The binder covers a patch of strands rich in aromatic and aliphatic side chains, bordered by more polar loops and short stretches of helix. This surface belongs to a MULE transposase domain-containing protein from Acereae, and the sequence shown may be just one domain of it.

Target: MDPRFFFRYTILEDGSLGNLFWSDAMSRCDYRYFGDVISFDSTYRTNSYHRPLVIFVGVNNHTKTTIFGFGLLVDETVDTYTWILQTFLQAIHGKCPISVVTDGDKAMSKAIRLVMPTAVRRLCSWHLERNVQTNVGDSGFTQAYTHLMLTYMTELEFESEWLKVIDRFGLQHNE

The starting design is a 63-residue minibinder that meets the target with its first and second helices: MSYDIEEIAEMLLELYDVVLEKNKKGEISVEIAAKIFKDFYEVLINNPESLEEFVEKAIEEIQ

The two are predicted to dock like this:
Amino acid sequence: MDPRFFFRYTILEDGSLGNLFWSDAMSRCDYRYFGDVISFDSTYRTNSYHRPLVIFVGVNNHTKTTIFGFGLLVDETVDTYTWILQTFLQAIHGKCPISVVTDGDKAMSKAIRLVMPTAVRRLCSWHLERNVQTNVGDSGFTQAYTHLMLTYMTELEFESEWLKVIDRFGLQHNE
Amino acid sequence: MSYDIEEIAEMLLELYDVVLEKNKKGEISVEIAAKIFKDFYEVLINNPESLEEFVEKAIEEIQ
Repeated sequence: MDPRFFFRYTILEDGSLGNLFWSDAMSRCDYRYFGDVISFDSTYRTNSYHRPLVIFVGVNNHTKTTIFGFGLLVDETVDTYTWILQTFLQAIHGKCPISVVTDGDKAMSKAIRLVMPTAVRRLCSWHLERNVQTNVGDSGFTQAYTHLMLTYMTELEFESEWLKVIDRFGLQHNE
Repeated sequence: MSYDIEEIAEMLLELYDVVLEKNKKGEISVEIAAKIFKDFYEVLINNPESLEEFVEKAIEEIQ
């Protein structure tokens, strides 16, 4: 058992596999430097069980996407999202991010308010985890993105500023 | 890493479908199922070029 490898799972009432979470020591180390802004979205392909895959991501100082952790969840309920967020905080030693970017799922939003009450929630349908280095390798984008996500503003101001970033970097079709 | 995140998710979810089906049928234990996913992540981090082969072999072995 590697003490620097973080892996948690739950067992459902019927004895079957429940939620899963992974994070390794390198991911946790990167979080200390780049974890002020995280993107946390559920994405999944069609499968027999309709269970969401969740990826915790950010950007590093080399203008690349960095992954902080992965989760496979039994459903999209507030309780399940609460579990994954609490488990994530345990993996990174309780350091709450300043800003959390998510796609607006109501259960996820509620779980963020419960577990990370100090974090600013930003609603964005643009999926950082799906846009690898070739799309986010421009240091100007990384600086603009991080600045925008950390700047205090209203939701309407955020939407306006986000559209400017999209326009500046030609990202209108990146959905 | 030689795969983008979407390719990783596709391989993971393919593996997940098979492993979870076997686990719910009682053909593999929760501990074995969990170890397969732990091993997936270890391959992803340490030997990403081998990830597709790992998934193919893991699925073949449990079916």

All structures here are generated by a model, and the effects on binding are predicted from those structures rather than measured. Each candidate makes replacements in the binder and is compared with the working design, the best so far.

## Candidate 1

Q: Binder N23, in the first helix, rests on target S16 and hydrogen-bonds to the backbone of target L17. What does N23D do?

A: By the model, the candidate is about as likely to bind, so N23 stays. Aspartate keeps both interactions, which suggests that this loop edge tolerates the charge.

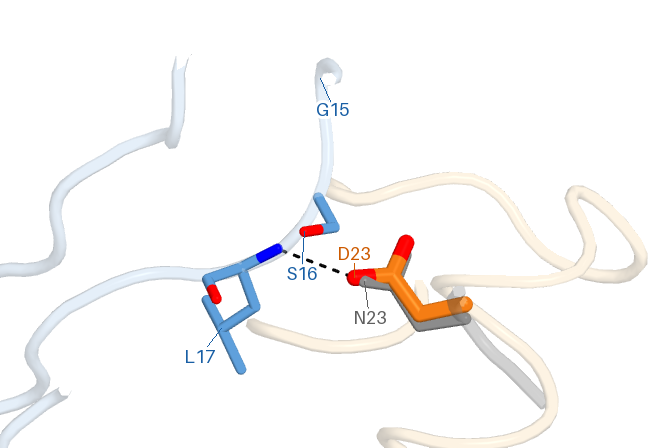
N23D beside target S16 and L17, with the old side chain gray, the new one orange and target residues blue. Only one of the repeated predictions is pictured each time, with dashes for its possible hydrogen bonds; the text follows the consensus of the predictions, so the two can differ.

## Candidate 2

Q: Binder D17 lies against target N47 and hydrogen-bonds to the backbone of target S48. How does the longer acid in D17E fare?

A: The predicted chance of binding hardly moves, and D17 remains. Glutamate keeps those contacts and adds packing and a hydrogen bond with S48, perhaps worth little on a loop where water competes.

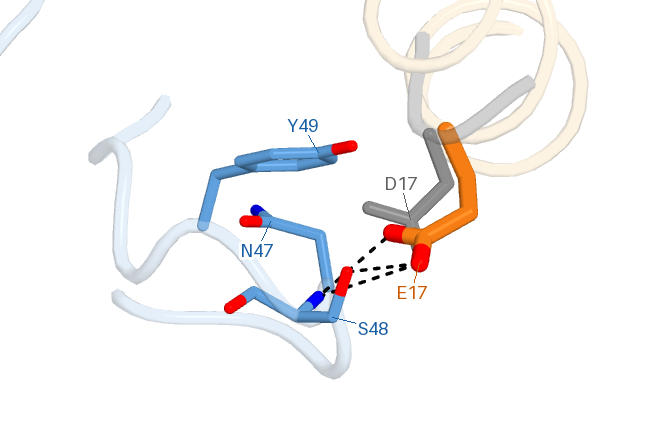
D17E with target N47, S48 and Y49.

## Candidate 3

Q: In the second helix, binder L44 packs against target F70. What follows from L44V?

A: The model finds binding about equally likely, and L44 is retained. The shorter valine has no steady contact with the target, so this touch on F70 seems dispensable.

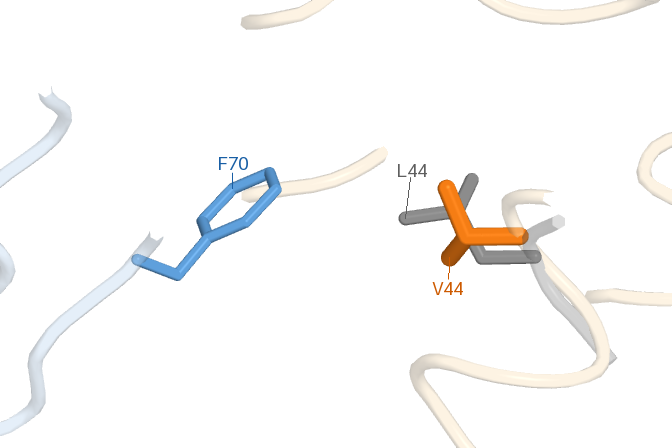
L44V next to target F70.

## Candidate 4

Q: Binder E21 hydrogen-bonds through its backbone to target Y49. What is the effect of E21W?

A: Binding is no more or less likely, by the model, so E21 stays. Tryptophan keeps the backbone bond, as most residues could, and its ring finds no partner on the target.

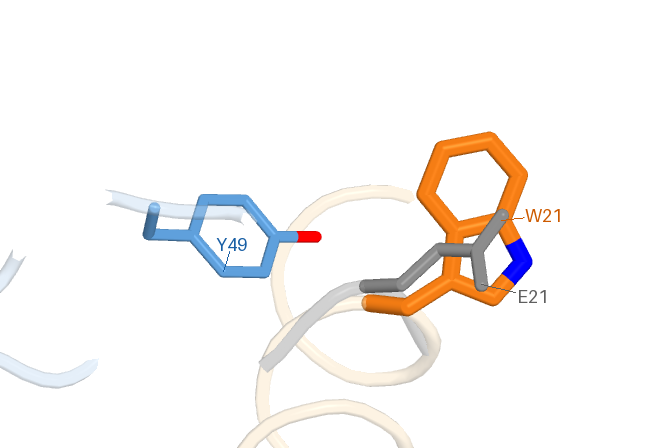
E21W near target Y49.

## Candidate 5

Q: Binder E6 forms a salt bridge with target R45. How does E6A compare?

A: It comes out about level in predicted likelihood of binding and is not adopted. Alanine only grazes target Y44 and Q133, while binder I5 and A9 settle against Y44. Either the bridge is worth little or this packing offsets its loss.

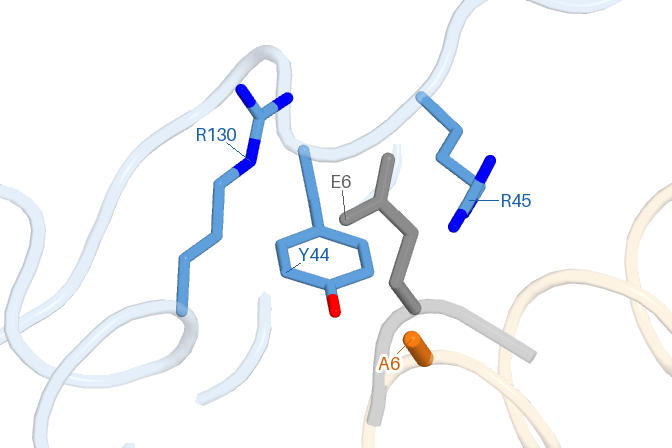
E6A with target Y44, R45 and R130.

## Candidate 6

Q: Binder K24 forms a salt bridge with target D14, hydrogen-bonds to S16, packs on Y49 and sits near the like-charged R51. What does K24M do?

A: The model rates binding about as likely as before, and K24 is kept. Methionine retains only the Y49 contact. Losing attraction and repulsion together may roughly cancel out.

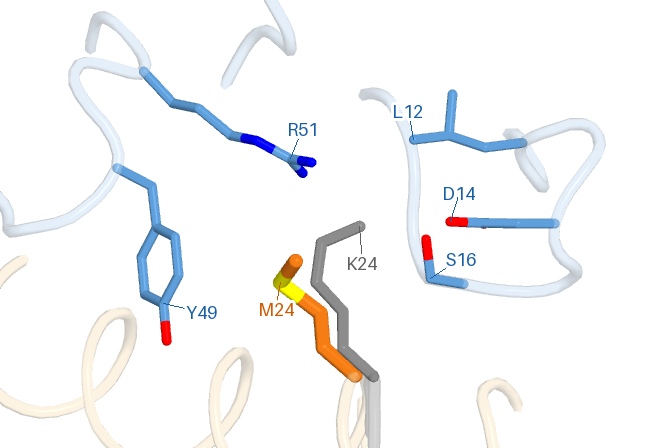
K24M among target D14, S16, Y49 and R51.

## Candidate 7

Q: Binder F37 nestles against target L17, L20 and W22, with a backbone hydrogen bond to W22. What happens with F37E?

A: Predicted binding is about as likely, and F37 remains. Glutamate keeps the L20 contact and the backbone bond but gives up the other packing. An acid would usually suit such a nonpolar spot poorly, and the contacts do not explain the tolerance.

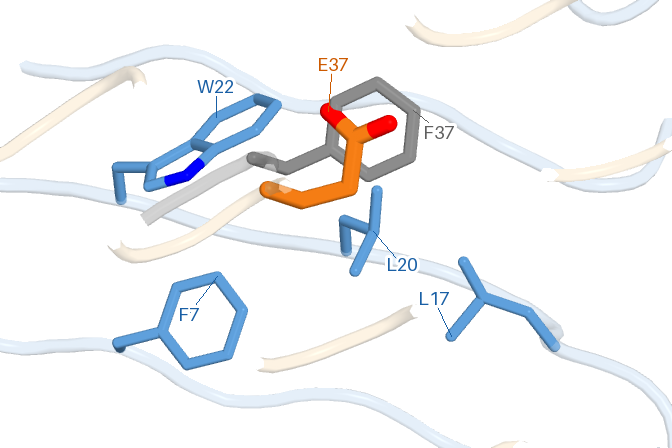
F37E facing target L17, L20 and W22.

## Candidate 8

Q: E6G removes the binder side chain that pairs with target R45. How does glycine fare?

A: The modelled likelihood of binding is essentially unchanged, so E6 stays. Glycine merely brushes target Y44 and Q133. Together with the alanine result, this suggests that the salt bridge is optional.

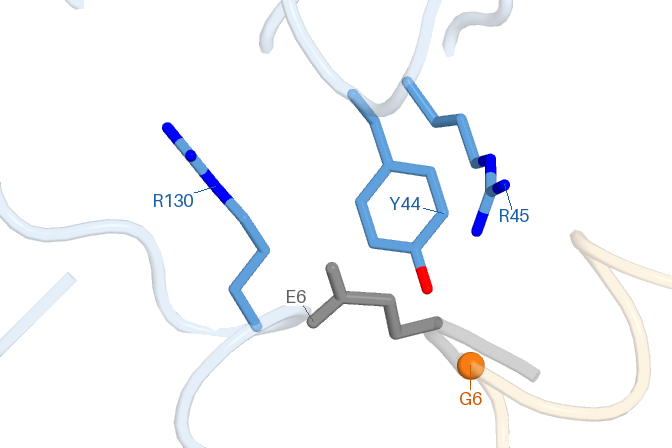
E6G near target Y44 and R45.

## Candidate 9

Q: Binder V30 touches target Y9, I11, S16 and L17. Binder Y41 packs on target F5, W22, S23, D24 and F70, and hydrogen-bonds to D24. What do V30I and Y41M do together?

A: This candidate is more likely to bind, by the model, and becomes the working design. I30 holds target Y9, I11 and L17, while M41 lies on W22, D24 and F70 without the hydrogen bond. Binder L12 shifts from target L72 to F70, and binder L13 reaches target L53. A flexible methionine may let the helices seat better, but neither replacement is tested alone, so the credit cannot be assigned.

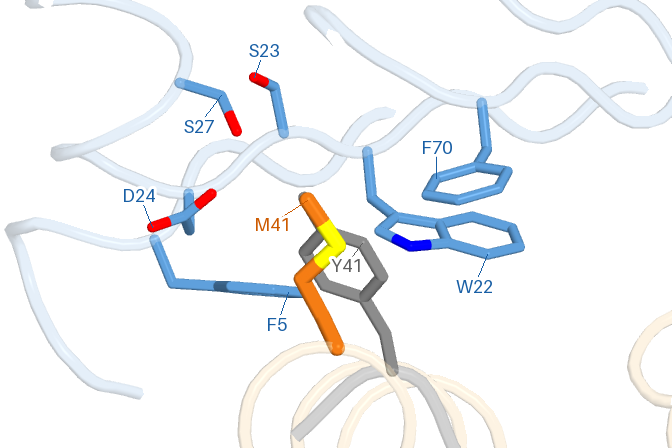
Y41M with target F5, W22, D24 and F70.

## Candidate 10

Q: Binder I45, in the second helix, leans on target D24. What does I45K do?

A: The model makes this candidate more likely to bind, and K45 joins the working design. Lysine hydrogen-bonds to target S27 and the backbone of target I67. Its long chain and amine probably suit this polar rim better than a branched hydrocarbon beside an acid.

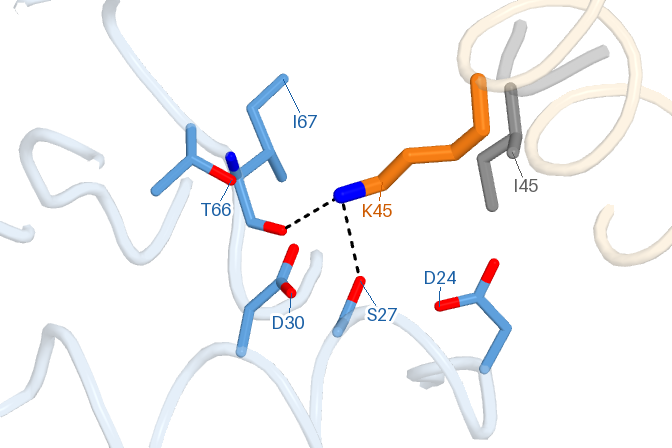
I45K with target D24, S27 and I67.

## Candidate 11

Q: Binder Y16 packs against target R51 and L72 and hydrogen-bonds to R51. What comes of dropping its hydroxyl in Y16F?

A: The predicted odds of binding stay about the same, and F16 is not taken up. Phenylalanine loses the hydrogen bond, keeps the packing and adds target L20. The hydroxyl appears unnecessary.

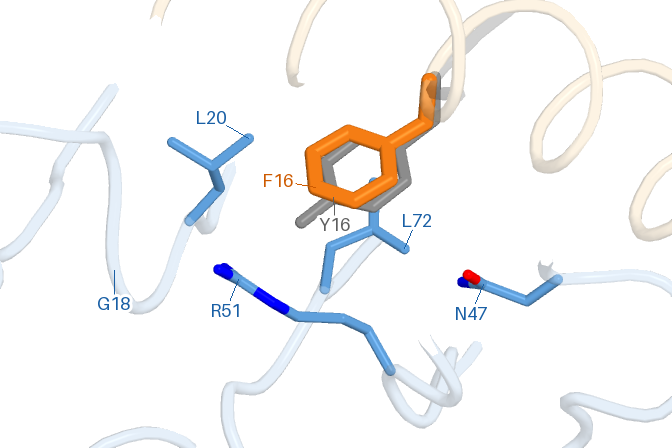
Y16F among target L20, R51 and L72.

## Candidate 12

Q: Binder L12 sits against target W22, L53 and F70. How does L12K fare?

A: By the model, it is far less likely to bind, so L12 stays. No reliable bound arrangement emerges, leaving no new contacts to read. The likely cause is the cost of burying a charge among nonpolar side chains with nothing to pair it.

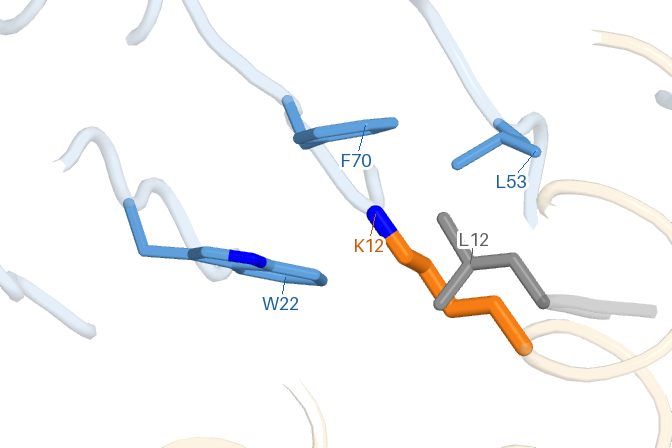
L12K with target W22, L53 and F70.

## Candidate 13

Q: Binder I8 rests on target F70. What does its isomer do in I8L?

A: Binding is predicted to be about equally likely, and I8 remains. Leucine also meets F70, so either branching pattern seems to serve.

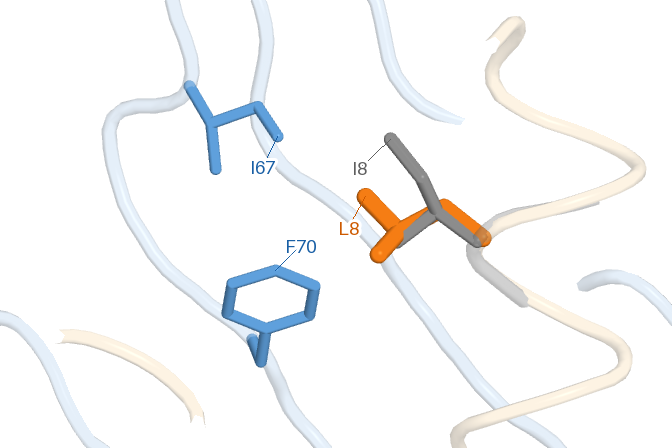
I8L beside target I67 and F70.

## Candidate 14

Q: Binder Y16 still hydrogen-bonds to target R51 and packs on R51 and L72. What about Y16L?

A: Binding becomes more likely, by the model, and L16 is carried forward. Leucine leaves R51 and packs on target W22 and L72. Binder D17 gains contact with target T46 and a hydrogen bond to the N47 backbone, and binder K24 is no longer close to R51. Since phenylalanine made no difference, the benefit probably comes from a smaller, nonaromatic shape rather than from losing the hydroxyl.

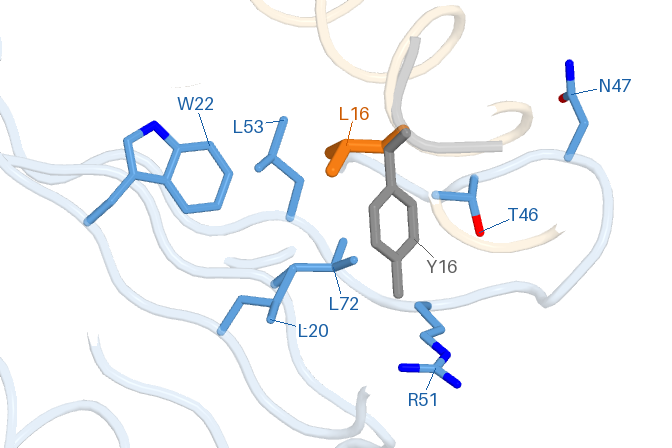
Y16L with target W22, R51 and L72.

## Candidate 15

Q: Binder K38 lies along target D2 and F5. What does K38R do?

A: The model sees little change in the chance of binding, so K38 is kept. Arginine holds F5 and lets go of D2, which suggests that the D2 contact matters little.

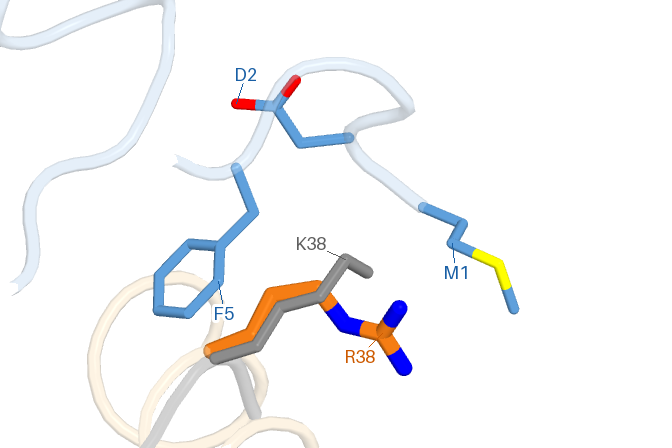
K38R near target D2 and F5.

## Candidate 16

Q: Binder L16 packs on target W22 and L72, and binder M41 on target W22, S23, D24 and F70. How do L16M and M41W fare together?

A: The pair is much less likely to bind, by the model, and L16 and M41 stay. M16 keeps its predecessor's partners and adds target L53. W41 leaves target W22 and S23, hydrogen-bonds to D24 and spreads over S27, I67, G69 and F70. Its bulk may unsettle the second helix despite the added contacts, but either replacement could be responsible.

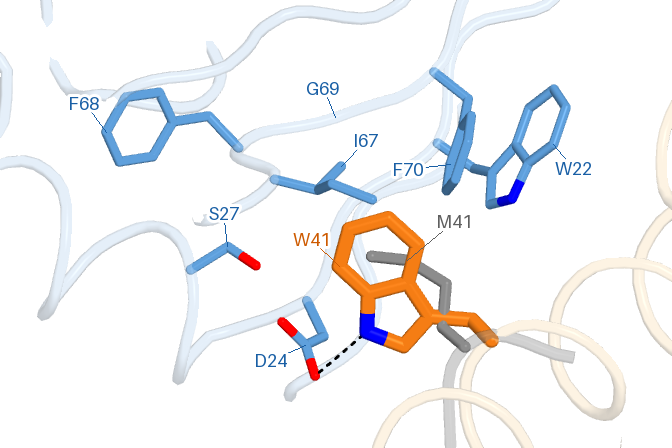
M41W among target W22, D24, S27, I67 and F70.

## Candidate 17

Q: Binder D17 touches target T46 and N47 and hydrogen-bonds to the backbones of N47 and S48, while binder F40 just grazes target F70. What do D17E and F40W do?

A: Together they leave binding about as likely in the model, and neither is adopted. E17 keeps the backbone bonds, adds a hydrogen bond to target S48 and moves its packing there. W40 only skims target W22 and F70, so its extra size seems to go unused.

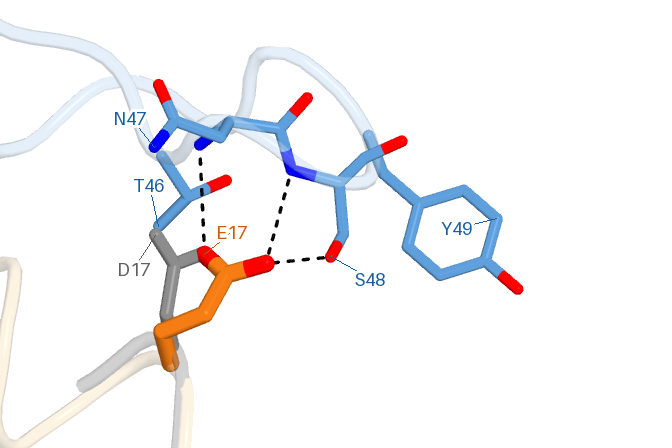
D17E along target T46, N47 and S48.

## Candidate 18

Q: Binder I5 packs on target T65 and I67, and binder A33 is barely in reach of target L17. What follows from I5L with A33V?

A: The computed likelihood of binding is much the same, so the working design stands. L5 meets target I55, V57, I67 and Q133, and V33 packs on L17. These gains may be offset as binder N23 loses its bond to the L17 backbone and binder F37 loses target F7 and L20.

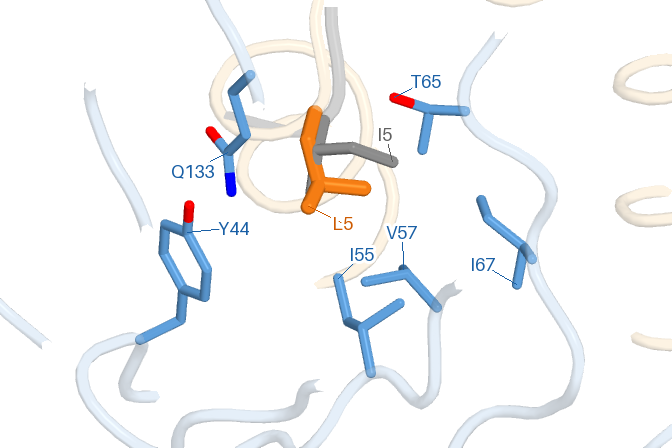
I5L with target I55, V57, T65, I67 and Q133.

## What the target wants

The best design overall is candidate 14, which carries Y16L, V30I, Y41M and I45K. By the model, it is far more likely to bind than the starting design, and its interface is predicted with confidence.

Final design: MSYDIEEIAEMLLELLDVVLEKNKKGEISIEIAAKIFKDFMEVLKNNPESLEEFVEKAIEEIQ

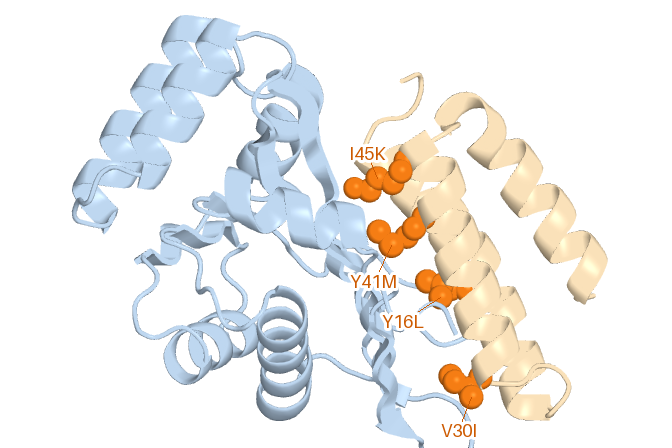
The final complex, with the target pale blue, the binder pale orange and the side chains that differ from the start as orange spheres.

The predictions favor medium-sized nonpolar side chains over target W22, L53, F70 and L72. Leucine at binder positions 12 and 16 serves this center, and at 16 it is preferred to tyrosine or phenylalanine. Methionine at 41 and isoleucine at 30, the latter against target Y9 and L17, are favored as a pair.

At the rim, the predictions favor lysine at binder position 45, reaching target S27 and the I67 backbone. Either acid at binder position 17 can bond to the backbone of the target's N47–S48 loop. Binder positions 6, 21, 23, 24, 38 and 44 tolerate the replacements tried, as does 37 despite its nonpolar surroundings.

The predictions argue against lysine at binder position 12 and against combining methionine at 16 with tryptophan at 41. Added contacts alone do not make predicted binding more likely, and what seems to count is a side chain whose size and polarity match its spot.